# Designing an antibody against a ferredoxin

Our target was the 2Fe-2S ferredoxin of Buchnera aphidicola subsp. Schizaphis graminum, a small iron-sulfur electron carrier. The site combined exposed hydrophobic side chains, accessible loop backbone and an acidic helix.

Here is the target: MPKIFFLPHKLLLPKGGCFECKEGETILNVALKNNIKLEHACEKSCACSTCHCIIRKGFLSLSGWSEKEEDVLDKAWGLESTSRLSCQAIIGNIDIEVQIPLYNTNYIIEN

And here is the starting antibody Fv: VH: QVQLVQSGAEVKKPGASVKVSCKAFGYTFTDDVIHWVRQAPGQGLEWVGWISLKNDDINYAQKFQGRVTMTRDTSISTAYMELSRLRSDDTAVYYCARSSLDDPEIAIWGQGTMVTVSS VL: DIQMTQSPSSVSASVGDRVTIACRASESRRRWINWYQQRPGKAPQLLIYAKNTLQSGVPSRFSGSGSGTDFTLTINSLQPEDFATYYCQQVDNTGSTFGGGTKLEIK

Computed backbone of the complex, before any changes:
Amino acid sequence: MPKIFFLPHKLLLPKGGCFECKEGETILNVALKNNIKLEHACEKSCACSTCHCIIRKGFLSLSGWSEKEEDVLDKAWGLESTSRLSCQAIIGNIDIEVQIPLYNTNYIIEN
Amino acid sequence: QVQLVQSGAEVKKPGASVKVSCKAFGYTFTDDVIHWVRQAPGQGLEWVGWISLKNDDINYAQKFQGRVTMTRDTSISTAYMELSRLRSDDTAVYYCARSSLDDPEIAIWGQGTMVTVSS
Amino acid sequence: DIQMTQSPSSVSASVGDRVTIACRASESRRRWINWYQQRPGKAPQLLIYAKNTLQSGVPSRFSGSGSGTDFTLTINSLQPEDFATYYCQQVDNTGSTFGGGTKLEIK
Repeated sequence: MPKIFFLPHKLLLPKGGCFECKEGETILNVALKNNIKLEHACEKSCACSTCHCIIRKGFLSLSGWSEKEEDVLDKAWGLESTSRLSCQAIIGNIDIEVQIPLYNTNYIIEN
Repeated sequence: QVQLVQSGAEVKKPGASVKVSCKAFGYTFTDDVIHWVRQAPGQGLEWVGWISLKNDDINYAQKFQGRVTMTRDTSISTAYMELSRLRSDDTAVYYCARSSLDDPEIAIWGQGTMVTVSS
Repeated sequence: DIQMTQSPSSVSASVGDRVTIACRASESRRRWINWYQQRPGKAPQLLIYAKNTLQSGVPSRFSGSGSGTDFTLTINSLQPEDFATYYCQQVDNTGSTFGGGTKLEIK
């Protein structure tokens, strides 16, 4: 079974953590079920960037991203080339390492 | 420091198969993605496919589905590409190139292997 | 498969000129755009990866930019060694596609 490694985050997980996960789960769902309160203001609808995370290991093993996810991420603060929306990123068969940004932009398309 | 060395030039007849090797030097060949890219004389670069050395995840360009097989032997740090049912328009230089699962940096390329298909 | 349309197919320029080469993707999900330089008989050399990150050892006169479907490689103040063929490439989790190439010739 793959493992997800969350890097230390001052507010959400000060010492980081390693959790077992399953192929087919989203990064957000694994975070939430392990009491990491990652923001998801649009309820996983891919309409905001509050669930932004940065993949440090295993990026290409995750599910592909849509044009909608890319459009939302383009407006995220702290965007990097391995950024994903954790509500959209589906875990494959390889361990991944995830960084949750300290600050992110809450973005809702409806204005 | 990290280097990819490919097998030598091949001359083949139509209908045959060719297997090109790509040997890595400079460290253990376990976490890489190996791309195969070809270039016909006077033409542009054409992506053939890749193999992930970590989990044997493989993707081929649609054009090569059914004719190409990519494999690896990590004990000798070597990746392979086999192309079957060769035809004259498969004449090209075949390159291997290295990336990782974590970023798109494809900076390390083999020297290329010329494959000539003629009757 | 993603299509990458590169233009122009060739360009003629002088030492010192500024040159821009364009690449258009068939879909807008393209953060991983690489640019390569290739001299005849040689393997391609990476210039730019991830759209705008300069590869180590590449002169700062090279730059990449773009968004959506449209990406550019810019060469400021051309040098004699810059006359070569240039390729764009997209990479995603299912594979890769190259543009058709742009031959940069001395005027």

On the target, F59, L60 and I94 supplied the hydrophobic surface, while E67 and E70 lay on the acidic helix. I'll label antibody residues VH or VL, numbered sequentially along each chain. Every structure and binding effect here was computed, and none was measured at the bench. Each candidate was compared with the best design so far, which I'll call the reference.

## CDR-L3, the VH loops and the hydrophobic patch

We began in CDR-L3 with VL N93G, which had lower predicted affinity than the reference. The asparagine had rested against target L60 and hydrogen-bonded to the backbone of L62, whereas glycine only grazed target G64 and W65. Contacts also shifted elsewhere, so the cost may not have been purely local.

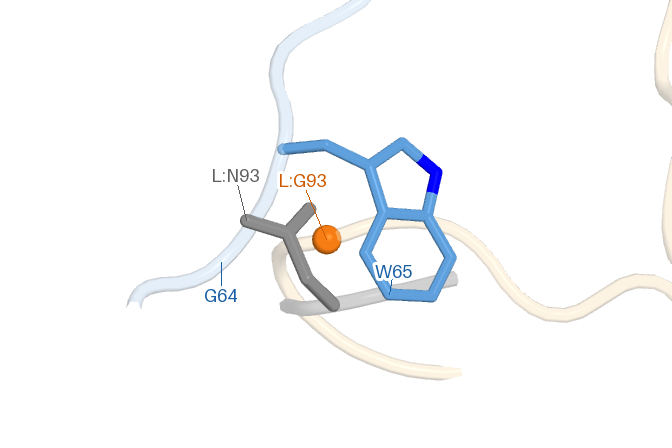
VL N93G near target G64 and W65, with the old binder laid onto the new pose (old side chain gray, new orange, target blue). Each close-up shows one of several predicted models, with close polar atoms joined by dashes; the text follows the consensus of the predictions, so the two can differ.

When VH L101F and VL D92Y were introduced, the modelled complex was far weaker. The CDR-H3 leucine had packed against target L60 and paired its backbone with F59 and L60, while the aspartate had touched target W65. Two added rings may have crowded the interface, but no reliable pose emerged to show it.

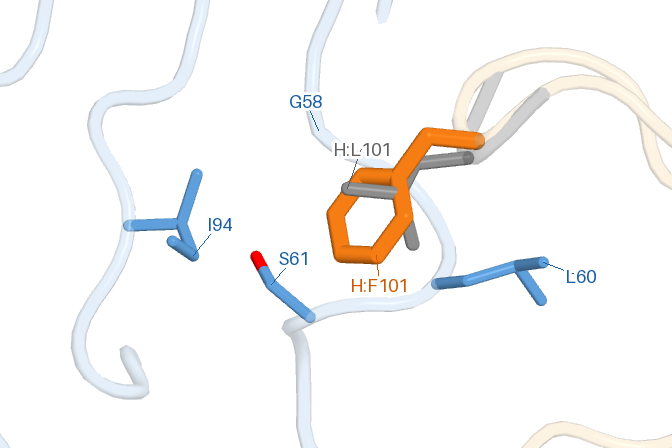
VH L101F with target G58, L60, S61 and I94.

VH N55Y with VL N93S appeared to impair predicted binding severely. In CDR-H2, VH N55 had hydrogen-bonded to target N93, while VL N93 had bonded to the target's L62 backbone. Both amides were now gone, but the candidate could not be placed confidently, so I can't apportion the blame.

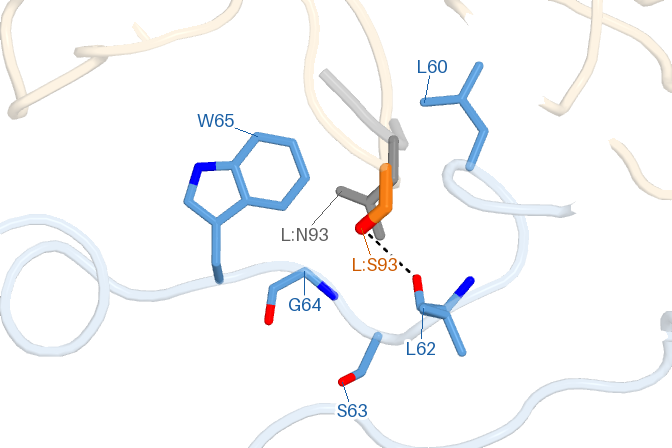
VL N93S with target L60 and L62 through W65.

The VH L101K candidate looked, in the predictions, like a far worse binder than the reference. Its pose was uncertain. Lysine could in principle make the same backbone bonds as leucine, so I suspect its charge was a poor match for hydrophobic target L60.

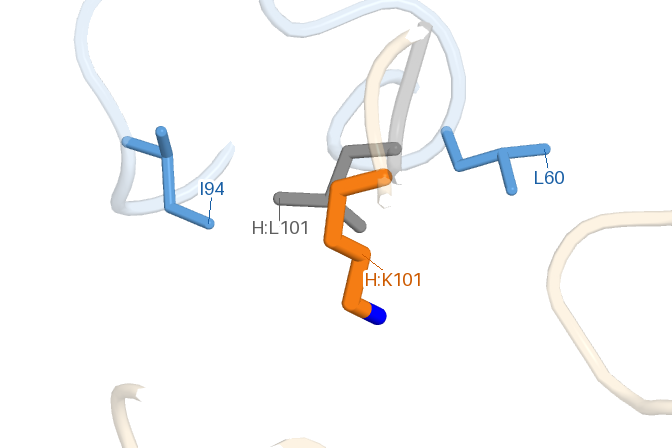
VH L101K with target L60 and I94.

Following VH D102E, computed affinity decreased sharply. Aspartate had lain against target K57 and hydrogen-bonded to the backbone of G58. Glutamate kept the charge and added one methylene, which suggests that reach mattered, although there was no dependable structure to check.

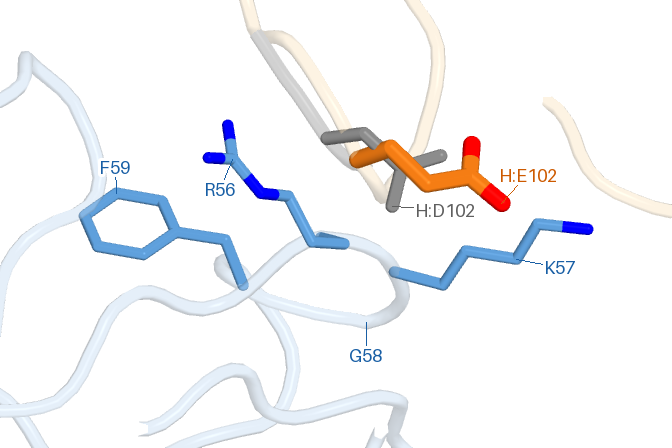
VH D102E with target R56 through F59.

## CDR-L1 and the acidic helix

With VL S28E, predicted affinity fell. Serine had hydrogen-bonded to target E67, so the mutation would have put one carboxylate beside another. Repulsion is the natural inference, though the binding geometry remained unresolved.

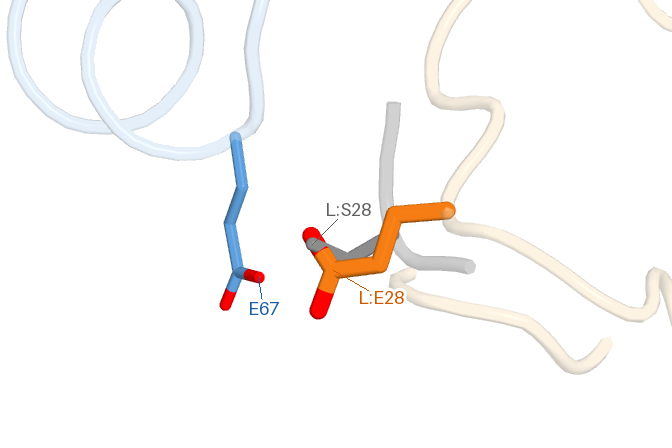
VL S28E with target E67.

## The loops around target L60

The candidate combining VH N55I and VH D102Q had far lower computed affinity than the reference. Isoleucine could not supply the side-chain hydrogen bond to target N93, and glutamine changed both length and charge beside target K57. Either could have mattered, and no trustworthy pose was found.

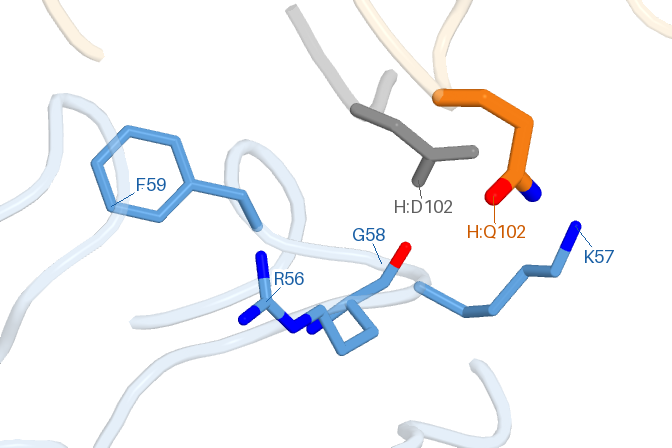
VH D102Q, laid onto the earlier design's pose, with target R56 through F59.

When VL V91Y was introduced, the modelled complex was tighter. Valine had made no consistent contact from this CDR-L3 position, but tyrosine reached target L60. The larger ring plausibly filled unused space beside that leucine. This candidate replaced the starting design as the reference.

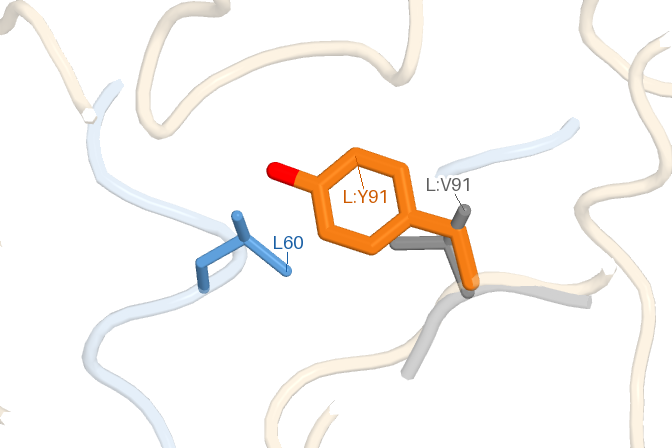
VL V91Y with target L60.

VH D103T together with VL N93G appeared to improve predicted binding, and both were carried forward. Threonine brushed target L60 and T82, where aspartate had made no lasting contact. Glycine gave up hydrogen bonds to the backbone of target L62 and S63. Meanwhile, VH P104 settled against target L60 as VH L101 and VL W32 lost that contact.

You'll remember that this glycine alone had fared worse. Removing a charge near the hydrophobic patch may have offset its cost, or VL Y91 may have changed its surroundings.

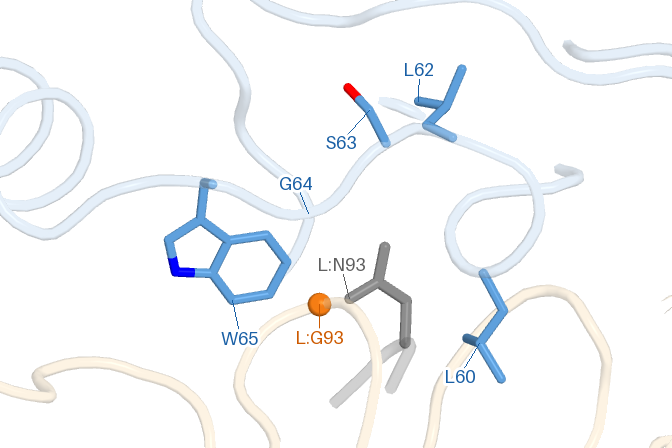
VL N93G with target L60 and L62 through W65.

The candidate with VH D57I and VL G93S looked like a far worse binder in the predictions. Old and new residues alike made only glancing contacts, near target N93 and L62 through W65 respectively. Packing against target L60 shifted from VH P104 back to VH L101 and VL W32, but the contacts did not clearly explain so large a drop.

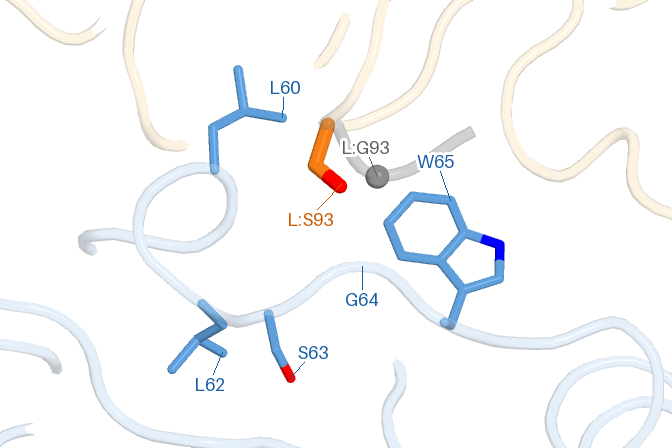
VL G93S with target L60 and L62 through W65.

## The acidic helix and the outer loops

Following VL R30E and VL Y91N, expected affinity decreased. Arginine had formed salt bridges with target D71 and D74, and glutamate now faced them with a like charge. Asparagine also lost most of the tyrosine's packing, which by then involved target W65. Both changes plausibly hurt, despite new hydrogen bonds nearby.

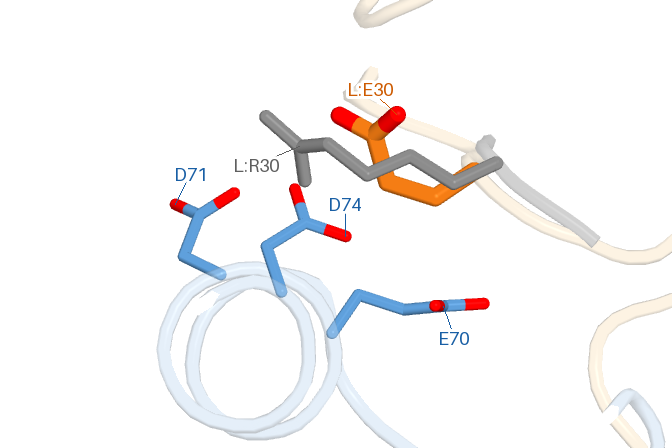
VL R30E with target E70, D71 and D74.

With VH N55Y and VL R29V, predicted affinity fell. Tyrosine kept the packing against target I94 but lost the hydrogen bond to target N93. Valine lost the arginine's faint contact with target E67 and E70. VH K54 also came away from target I94, so several small losses may have added up.

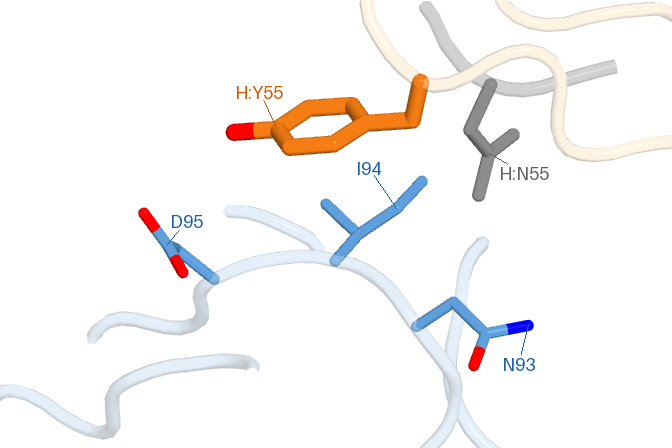
VH N55Y with target N93, I94 and D95.

The VL A50L candidate, mutated in CDR-L2, had lower modelled affinity than the reference. Leucine pressed against target S81, which alanine had only skimmed, while VL R31 lost its packing on target L79. Perhaps a bulky hydrophobic group did not suit that polar spot.

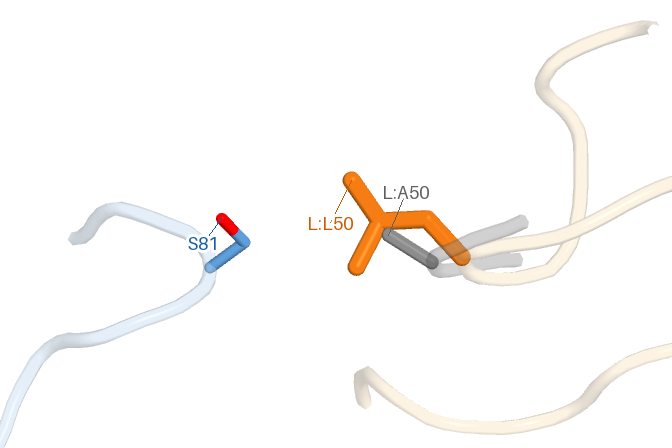
VL A50L with target S81.

When VL S28H and VL R31T were introduced, the predicted complex was tighter, and this became the reference. Histidine kept the serine's contacts with target E67, extended the packing to E70 and D71, and hydrogen-bonded to D71 and D74. Threonine still touched target S81 but gave up the arginine's salt bridge to E70 and its hydrogen bonds to the target backbone.

Now notice the neighbours. VL R29 gained a salt bridge to target E70, and VL R30 bonded to it through its own backbone. The loop seemed to have redistributed the work, so neither mutation can take sole credit.

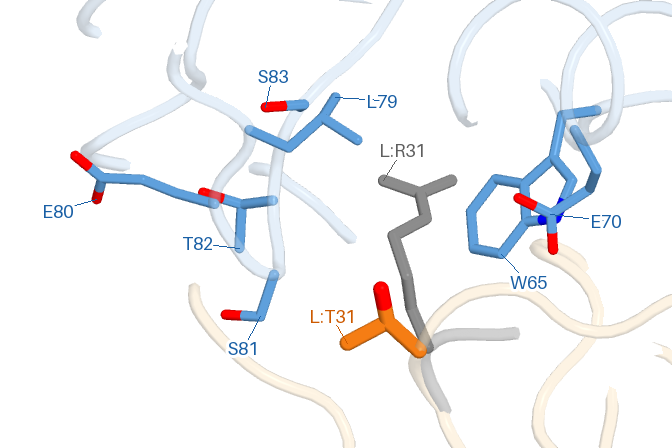
VL R31T with target W65, E70 and L79 through S83.

## CDR-H3 against target F59 and L60

VH P104I with VL E27M appeared to impair computed binding greatly. Proline had contacted target F59 and L60, whereas isoleucine kept only F59. Methionine removed a like charge beside target E67, yet VL R30 lost its salt bridge to target E70, and VH V33 lost target L60. Proline's rigidity may have helped shape the loop, though this pair could not establish that.

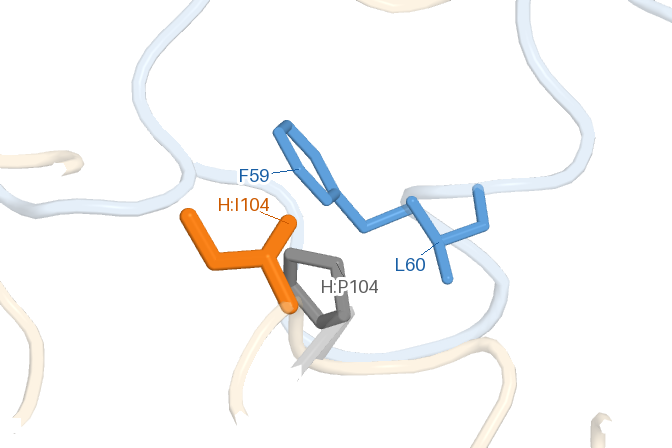
VH P104I with target F59 and L60.

The candidate combining VH L101F and VH D102E looked like a far worse binder in the model. The hydrogen bonds to the target backbone survived, and phenylalanine added packing on target L60 and S61, while VH V33 lost its contact with L60. Those contacts hardly explained the drop, although each mutation had already appeared in a poorly rated candidate.

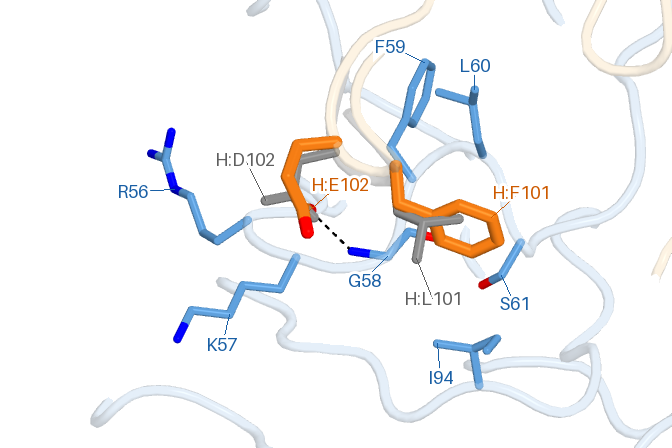
VH L101F and VH D102E with target R56 through S61 and I94.

## The interface as a whole

The best design carried VH D103T with VL S28H, R31T, V91Y and N93G. It was predicted to bind far better than the start, with moderate confidence in the modelled interface.

Here is its sequence: VH: QVQLVQSGAEVKKPGASVKVSCKAFGYTFTDDVIHWVRQAPGQGLEWVGWISLKNDDINYAQKFQGRVTMTRDTSISTAYMELSRLRSDDTAVYYCARSSLDTPEIAIWGQGTMVTVSS VL: DIQMTQSPSSVSASVGDRVTIACRASEHRRTWINWYQQRPGKAPQLLIYAKNTLQSGVPSRFSGSGSGTDFTLTINSLQPEDFATYYCQQYDGTGSTFGGGTKLEIK

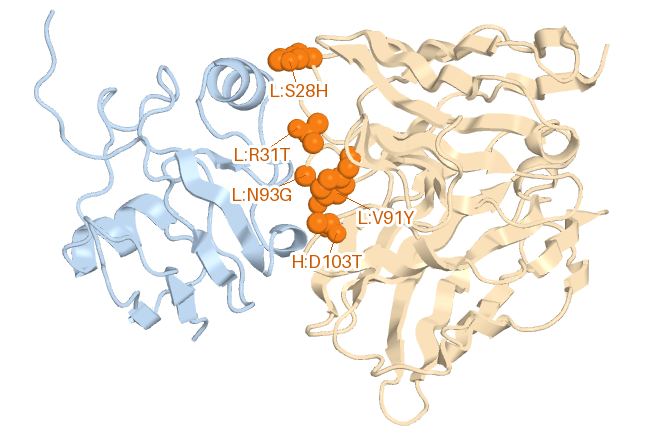
The final complex, with the target pale blue, the binder pale orange and side chains that differ from the start as orange spheres.

So what did this target want? At its hydrophobic patch, the predictions favored keeping VH L101 paired with the F59 and L60 backbone, the short acidic VH D102 beside target K57 and G58, and VH P104 against target F59 and L60. They also favored the amide of VH N55 at target N93, and an aromatic VL Y91, which ended up with VL W32 against target W65.

Along the target's acidic helix, they favored hydrogen-bonding and positive side chains, namely VL H28, R29 and R30. The smaller VL T31 and G93, like VL H28 and VH T103, were supported only as parts of pairs.

The predictions argued against acids at VL 28 or 30, charge or an aromatic ring at VH 101, extra length at VH 102 and hydrophobic bulk at VL 50, though some of that evidence also came from paired mutations. Above all, they favored preserving the CDR-H3 residues that held the target backbone while matching CDR-L1 to the acidic surface.